# Antibody Fv mutations against small ribosomal subunit protein bS16

The antibody covers a patch of β-strands and an adjoining helix on small ribosomal subunit protein bS16 from the Parcubacteria group. This surface mixes exposed hydrophobic side chains with acidic and basic ones.

Target sequence: MLKIRFQRVGRKNQPHFRLVLTESTSSAKKKAKEILGFYDPVKKTSNVDPDRVKYWIDRGAQPSSTAHNFLVTKKVIEAKKIPVHKKAKPKEQVSTHNPQAAQPATPSPTA

Starting Fv: VH: QVQLQQSRAELARPGASVKMSCKASGYTFTYAYDQWVKQRPGQALEWIGYISQYSGTVKNNQKFKDKATLTADKSSSTAYMQLSSLTSDDSAVYYCARNEFTLDYWGQGTTLTVSS VL: DIVLTQSPAILSVTPGDSVSLSCRASQSVLFVLHWYQQRSHESPRLLITYANERESGIPSRFSGNGSGTDFTLNINSVETEDFGMYFCQQSFQTPYTFGGGTKLEIK

Structure prediction before any mutation:
Amino acid sequence: MLKIRFQRVGRKNQPHFRLVLTESTSSAKKKAKEILGFYDPVKKTSNVDPDRVKYWIDRGAQPSSTAHNFLVTKKVIEAKKIPVHKKAKPKEQVSTHNPQAAQPATPSPTA
Amino acid sequence: QVQLQQSRAELARPGASVKMSCKASGYTFTYAYDQWVKQRPGQALEWIGYISQYSGTVKNNQKFKDKATLTADKSSSTAYMQLSSLTSDDSAVYYCARNEFTLDYWGQGTTLTVSS
Amino acid sequence: DIVLTQSPAILSVTPGDSVSLSCRASQSVLFVLHWYQQRSHESPRLLITYANERESGIPSRFSGNGSGTDFTLNINSVETEDFGMYFCQQSFQTPYTFGGGTKLEIK
Repeated sequence: MLKIRFQRVGRKNQPHFRLVLTESTSSAKKKAKEILGFYDPVKKTSNVDPDRVKYWIDRGAQPSSTAHNFLVTKKVIEAKKIPVHKKAKPKEQVSTHNPQAAQPATPSPTA
Repeated sequence: QVQLQQSRAELARPGASVKMSCKASGYTFTYAYDQWVKQRPGQALEWIGYISQYSGTVKNNQKFKDKATLTADKSSSTAYMQLSSLTSDDSAVYYCARNEFTLDYWGQGTTLTVSS
Repeated sequence: DIVLTQSPAILSVTPGDSVSLSCRASQSVLFVLHWYQQRSHESPRLLITYANERESGIPSRFSGNGSGTDFTLNINSVETEDFGMYFCQQSFQTPYTFGGGTKLEIK
């Protein structure tokens, strides 16, 4: 299964993010199949390839909740944003993804 | 593997228009960005713009918005650039290249000479 | 527009030398900086993407580093086929822009 997620890059104190296409079975540190965009959370600047994102979504790629909301904000997709309930006891919820999280930390998908 | 074949060199007079082409082979044209780049002799590369073959969206460098018109024909896997109101400043080699964020594949270039 | 300033403009070396080419951006482009080689009478050729990722088929003597505004292309043990022009390019923000180039020439 293909996923669209943020991948943290750069130095520990200089977070930069790539929006990437990956296999759901792949480590987050493994080379992405394709780079779809970029995000700087400090300067709030970004770029995204809207046609490539739509192409992969049409082929069944699933964005993480964070990637989905980003794509809605960028008007790449027309959809409702997914609520992110940070605090709530809903640690049992399966929809949350932190774009700064190191993806290889758990065997479970953090999508 | 992708190959980009550009049209032959053009000789034109000031004030004329030319339309040059870039034909892709080796993969689906529908899911690509065709970029156009200008290089005058001994000079740096200048980005003209791109056209998305998926959506038809065009992005132009504002410097070229009234000079260059980008189009594509999905059925022939060919992208086109029309240059209008030619002047001697338009004499250059024009490259097509793919894709949006990196220019992985380049055509051989089309030389345009504008002279009276 | 994001201006990319390459230095030096000309770099004269003997085959076997190791060199570094600089590219500086007028504002941050994060890691979205790419390097191209252009030999005389040829189209540009992609060498390095995203600051430090070598393209398939590019010899390992080529490497890149940097982020933000300061980027470097390294060539270890220059070979005769390496002489030509080198350009950096950013695709972080439209209009995409190129540096003025560095000419690598035989001493």

All structures and outcomes are computational predictions, with no laboratory measurement behind them. Numbering is sequential along each chain. Each trial mutates the template, the best design so far, and is compared with it.

## Trial 1: heavy-chain Glu100Leu, light-chain Leu30Phe

This pair is expected to reduce affinity. Heavy-chain Leu100 stays against target Asp49 without glutamate's like charge. Light-chain Phe30 adds target Phe38 and Tyr39 to leucine's partners, His16 and Asp40. However, the antibody shifts, and light-chain Ser91 loses its backbone hydrogen bond to target Asn47, perhaps because the ring needs more room.

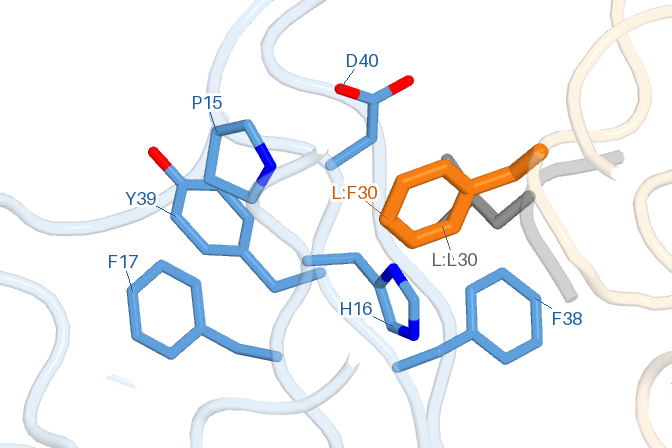
Light-chain Leu30Phe near target His16, Phe38, Tyr39 and Asp40, with the old side chain gray, the new one orange and target residues blue. Each close-up shows one of several predicted models, with close polar atoms joined by dashes; only those that persist from model to model count as bonds in the text.

## Trial 2: heavy-chain Tyr33His, light-chain Phe31Asn/Tyr50Glu

The variant ranks far worse and cannot be placed reliably on the target. In the template, heavy-chain Tyr33 hydrogen-bonds to target Asp49, light-chain Phe31 touches target Val9 and His16, and light-chain Tyr50 covers target Ile35 and Phe38. Smaller polar replacements probably sacrifice too much packing.

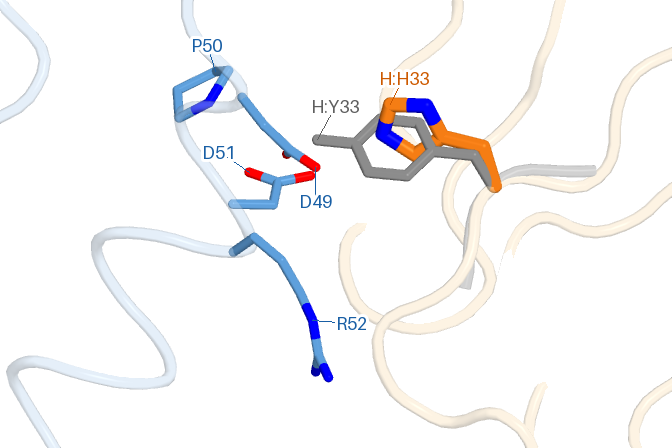
Heavy-chain Tyr33His, overlaid on the template's pose, near target Asp49 and Asp51.

## Trial 3: heavy-chain Tyr33Phe, light-chain Tyr50Arg

These mutations are predicted to be severely damaging, and no dependable complex emerges. Heavy-chain Phe33 lacks a hydroxyl for target Asp49, while light-chain Arg50 would bring charge to the hydrophobic target Ile35 and Phe38. Either could contribute.

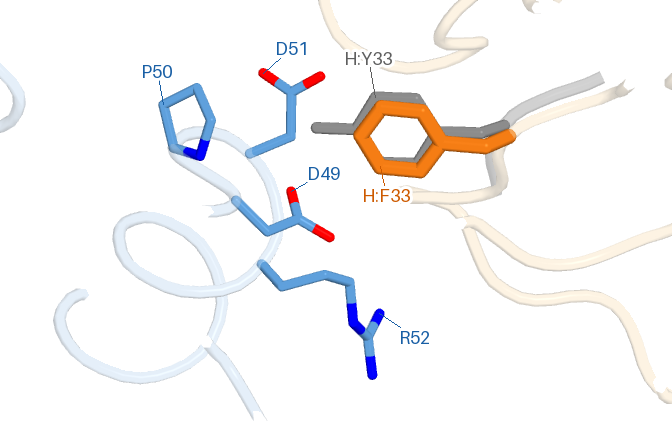
Heavy-chain Tyr33Phe near target Asp49, Asp51 and Arg52.

## Trial 4: heavy-chain Glu100Leu/Phe101Trp, light-chain Thr94Tyr

This combination is expected to enhance affinity greatly and becomes the template. In CDR-H3, Trp101 retains most of phenylalanine's packing, including target Leu36, Phe38 and Val48. It also hydrogen-bonds to the target Ile35 backbone, which an indole NH can do and a phenyl ring cannot. Heavy-chain Leu100 removes the like charge beside target Asp49, and light-chain Tyr94 reaches target Asn47, where threonine had no steady partner. The gain cannot be assigned to one mutation.

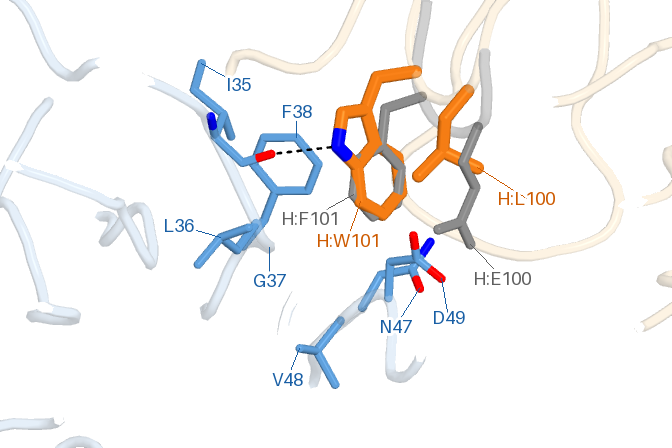
Heavy-chain Glu100Leu/Phe101Trp near target Ile35, Leu36, Phe38 and Asp49.

## Trial 5: heavy-chain Tyr33Phe/Thr57Ser

The pair ranks worse. Heavy-chain Phe33 only grazes target Asp49, losing tyrosine's hydrogen bond and its contact with target Arg52. Heavy-chain Ser57, like threonine, just brushes target Asp51, and the bond from heavy-chain Ser52 to that aspartate disappears. The missing tyrosine hydroxyl is the likelier cause.

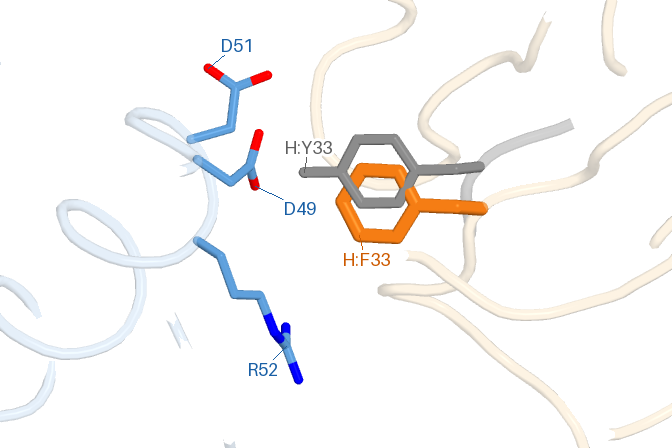
Heavy-chain Tyr33Phe beside target Asp49, Asp51 and Arg52.

## Trial 6: heavy-chain Tyr54Met/Trp101Phe

Reduced affinity is expected here. Heavy-chain Tyr54 rested against target Asp51 and Tyr55, whereas methionine scarcely reaches Asp51. Heavy-chain Phe101 gives up the bond to target Ile35 and the contact with Leu36. Both losses plausibly matter.

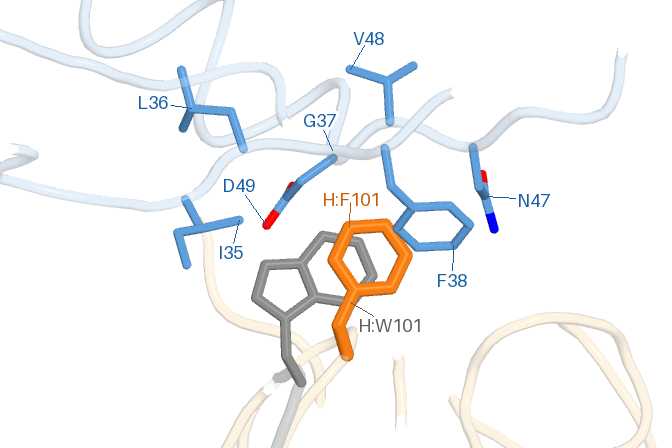
Heavy-chain Trp101Phe near target Ile35, Leu36 and Phe38.

## Trial 7: light-chain Phe31Met/Val32Asp

The prediction is strongly damaging, with no trustworthy binding mode. Light-chain Phe31 had spanned target Val9, His16, Arg18 and Phe38, and light-chain Val32 also lay against Phe38. Flexible methionine may substitute poorly for the ring, and burying aspartate against a phenyl group is usually costly.

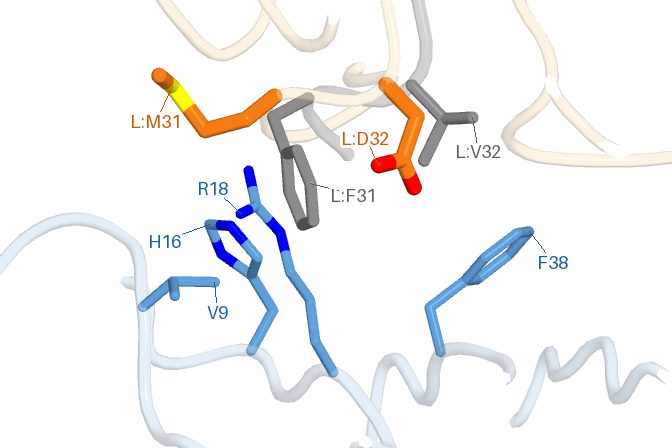
Light-chain Phe31Met/Val32Asp near target Val9, His16, Arg18 and Phe38.

## Trial 8: light-chain Leu30Val/Phe31Gln/Phe92Ile

This variant ranks much worse. Light-chain Val30 preserves leucine's contacts, but Gln31 only skims target Val9 and Arg18. Light-chain Ile92 keeps target Phe38 while losing Thr45, Ser46 and the backbone hydrogen bond to Asn47. Removing the rings seems to leave the strands poorly covered.

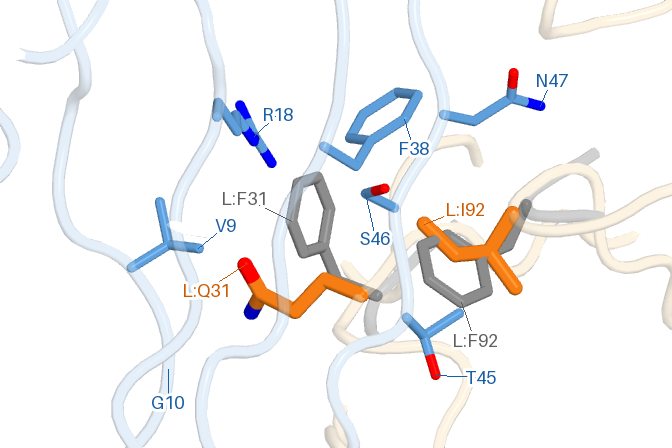
Light-chain Phe31Gln/Phe92Ile near target Val9, Arg18, Phe38 and Asn47.

## Trial 9: heavy-chain Tyr31Asn/Tyr33Trp, light-chain Phe92His

A large reduction in affinity is expected. Heavy-chain Trp33 still hydrogen-bonds to target Asp49 but no longer packs against it, and heavy-chain Asn31 loses tyrosine's contact with target Arg52. Light-chain His92 keeps the backbone bond to target Asn47 but leaves Phe38, Thr45 and Ser46. These hydrogen bonds apparently cannot compensate for lost packing.

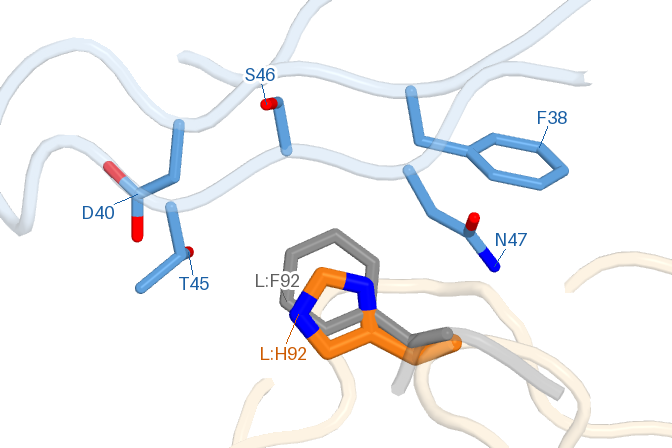
Light-chain Phe92His near target Phe38, Thr45, Ser46 and Asn47.

## Trial 10: heavy-chain Ser52Asn/Tyr54His

These CDR-H2 mutations are predicted to be advantageous, and the variant becomes the template. Heavy-chain Asn52 hydrogen-bonds to target Asp51, as serine did. Heavy-chain His54 stays against target Tyr55 but drops tyrosine's contact with Asp51. A smaller, polar ring may suit this charged helix, although the contacts do not explain the gain.

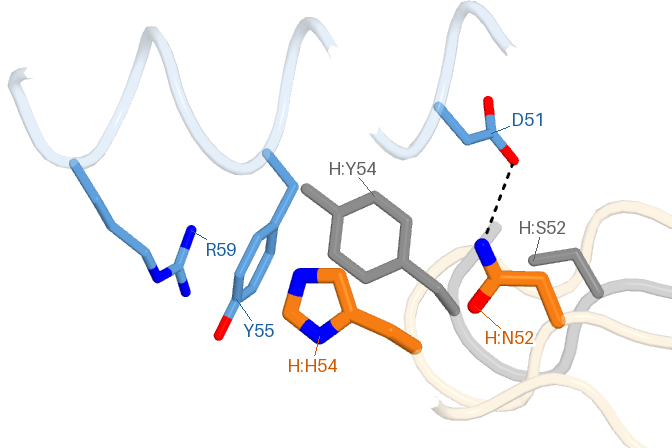
Heavy-chain Ser52Asn/Tyr54His near target Asp51, Tyr55 and Arg59.

## Trial 11: light-chain Tyr50Phe/Phe92Pro

The pair ranks far worse. Light-chain Pro92 retains only target Phe38, losing Thr45, Ser46 and Asn47. Light-chain Phe50 keeps target Ile35 and gains a backbone hydrogen bond with Arg18, but leaves Phe38. The antibody shifts, breaking the bonds from heavy-chain Tyr33 and Ser55 to target Asp49 and Asp51. Proline may distort CDR-L3, though its effect is not isolated.

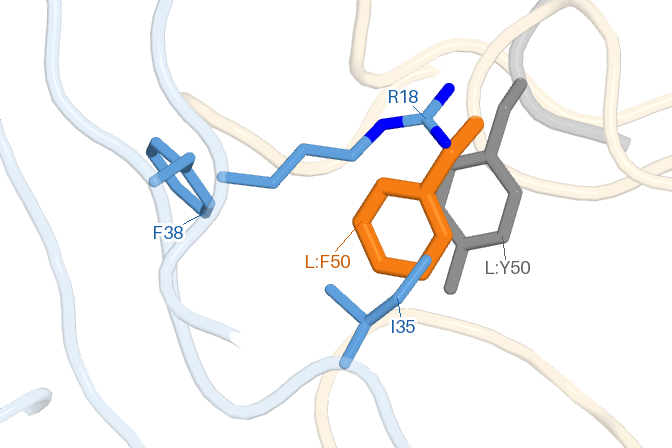
Light-chain Tyr50Phe near target Arg18, Ile35 and Phe38.

## Trial 12: heavy-chain Ser55Gly/Trp101Phe, light-chain Glu53Asp

Together these are expected to reduce affinity sharply. Heavy-chain Gly55 lacks serine's hydroxyl for target Asp51. Heavy-chain Phe101 loses the bond to target Ile35 and touches only Leu36 and Phe38. Light-chain Asp53 keeps glutamate's charge but loses the salt bridge to target Arg18, probably because it is too short.

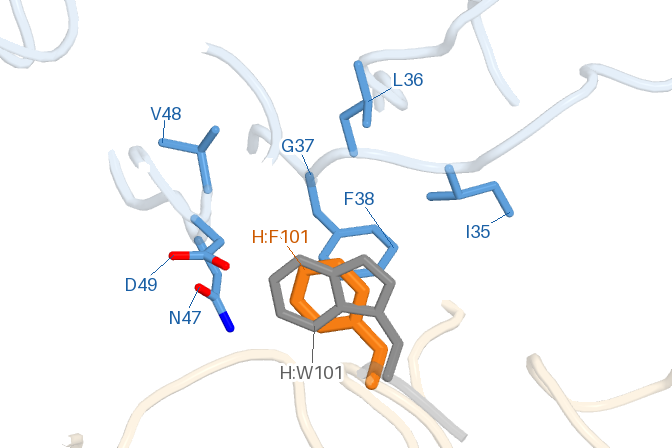
Heavy-chain Trp101Phe beside target Ile35, Leu36, Phe38 and Asp49.

## Trial 13: heavy-chain Tyr50Phe, light-chain Leu30Tyr

This pair is predicted to be highly damaging, leaving the complex uncertain. Heavy-chain Tyr50 had only marginal contact with target Asp49, while light-chain Leu30 sat against target His16 and Asp40. As in trial 1, a ring at light-chain position 30 may be too bulky, though the lost heavy-chain hydroxyl could also matter.

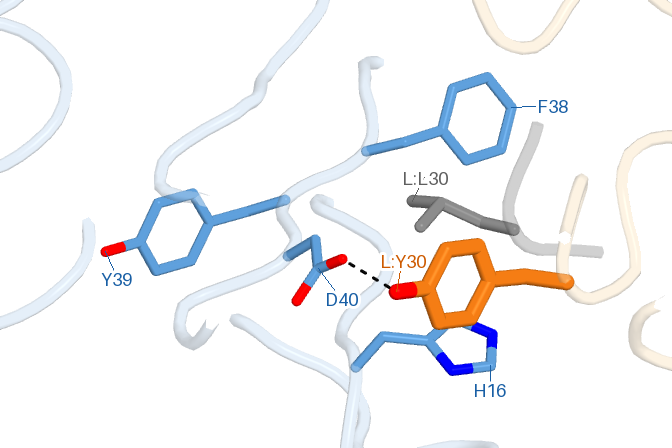
Light-chain Leu30Tyr near target His16, Phe38, Tyr39 and Asp40.

## Trial 14: heavy-chain Tyr33Phe, light-chain Phe31Lys/Val32Pro

The variant ranks much worse, with no credible placement. Heavy-chain Phe33 cannot form tyrosine's bond to target Asp49. Light-chain Lys31 replaces the ring against target Gly10 and His16 with a positive charge near Arg18. Light-chain Pro32 may reshape the loop where valine met target Phe38.

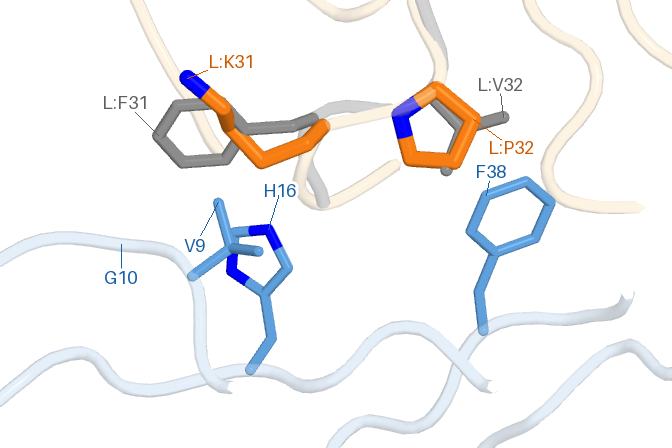
Light-chain Phe31Lys/Val32Pro, overlaid on the template's pose, near target Val9, Gly10, His16 and Phe38.

## Trial 15: heavy-chain His54Phe, light-chain Tyr50Gly/Phe92Ser

Affinity is expected to fall steeply, and the antibody's position is unresolved. Heavy-chain Phe54 replaces the histidine against target Tyr55. Probably more important, light-chain Gly50 and Ser92 remove rings that flanked target Phe38 and reached Ile35 and Asn47, respectively.

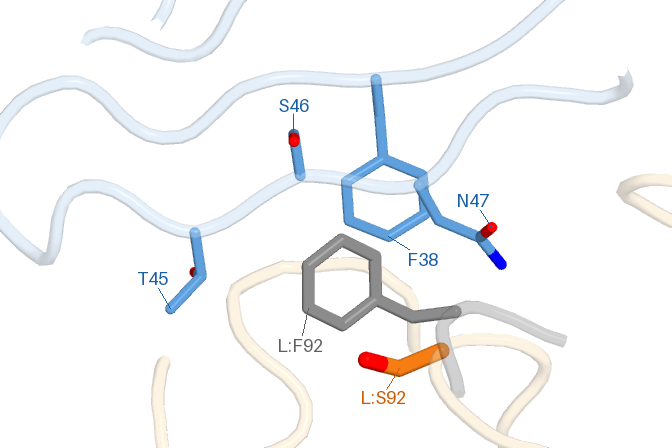
Light-chain Phe92Ser near target Phe38, Thr45, Ser46 and Asn47.

## Final design and target preferences

The best design comes from trial 10 and ranks far better than the start, with a confidently predicted interface. It carries heavy-chain Ser52Asn/Tyr54His/Glu100Leu/Phe101Trp and light-chain Thr94Tyr.

Final Fv: VH: QVQLQQSRAELARPGASVKMSCKASGYTFTYAYDQWVKQRPGQALEWIGYINQHSGTVKNNQKFKDKATLTADKSSSTAYMQLSSLTSDDSAVYYCARNLWTLDYWGQGTTLTVSS VL: DIVLTQSPAILSVTPGDSVSLSCRASQSVLFVLHWYQQRSHESPRLLITYANERESGIPSRFSGNGSGTDFTLNINSVETEDFGMYFCQQSFQYPYTFGGGTKLEIK

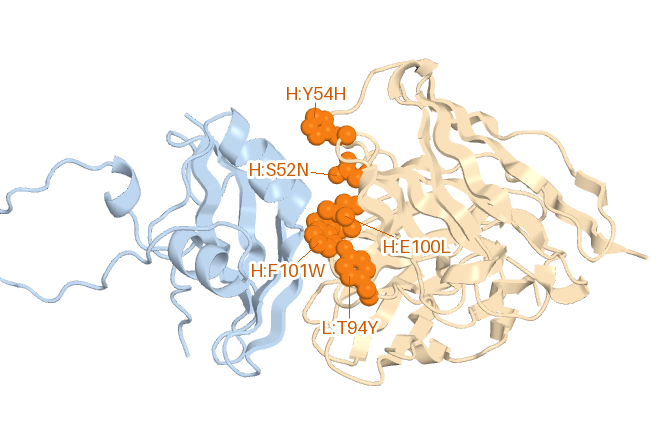
The final complex, with the target pale blue, the antibody pale orange and side chains that differ from the start as orange spheres.

Because mutations were always combined, preferences at single positions are inferences. The predictions favor broad nonpolar coverage around target Phe38. Heavy-chain Trp101 supplies both a large ring and a donor for the target Ile35 backbone. The light chain completes the cover with Phe31, Tyr50 and Phe92, supported by aliphatic Leu30 and Val32.

At target Asp49 and Asp51, the predictions favor hydrogen-bond donors, namely heavy-chain Tyr33, Asn52, Ser55 and Thr57, with uncharged Leu100 alongside. Heavy-chain His54 offers a compact ring to target Tyr55, and light-chain Glu53 has the charge and reach for target Arg18.

The predictions disfavor variants that swap the light-chain rings for small, flexible or charged residues, put a ring at light-chain position 30, introduce proline at light-chain position 32 or 92, or remove the heavy-chain donors.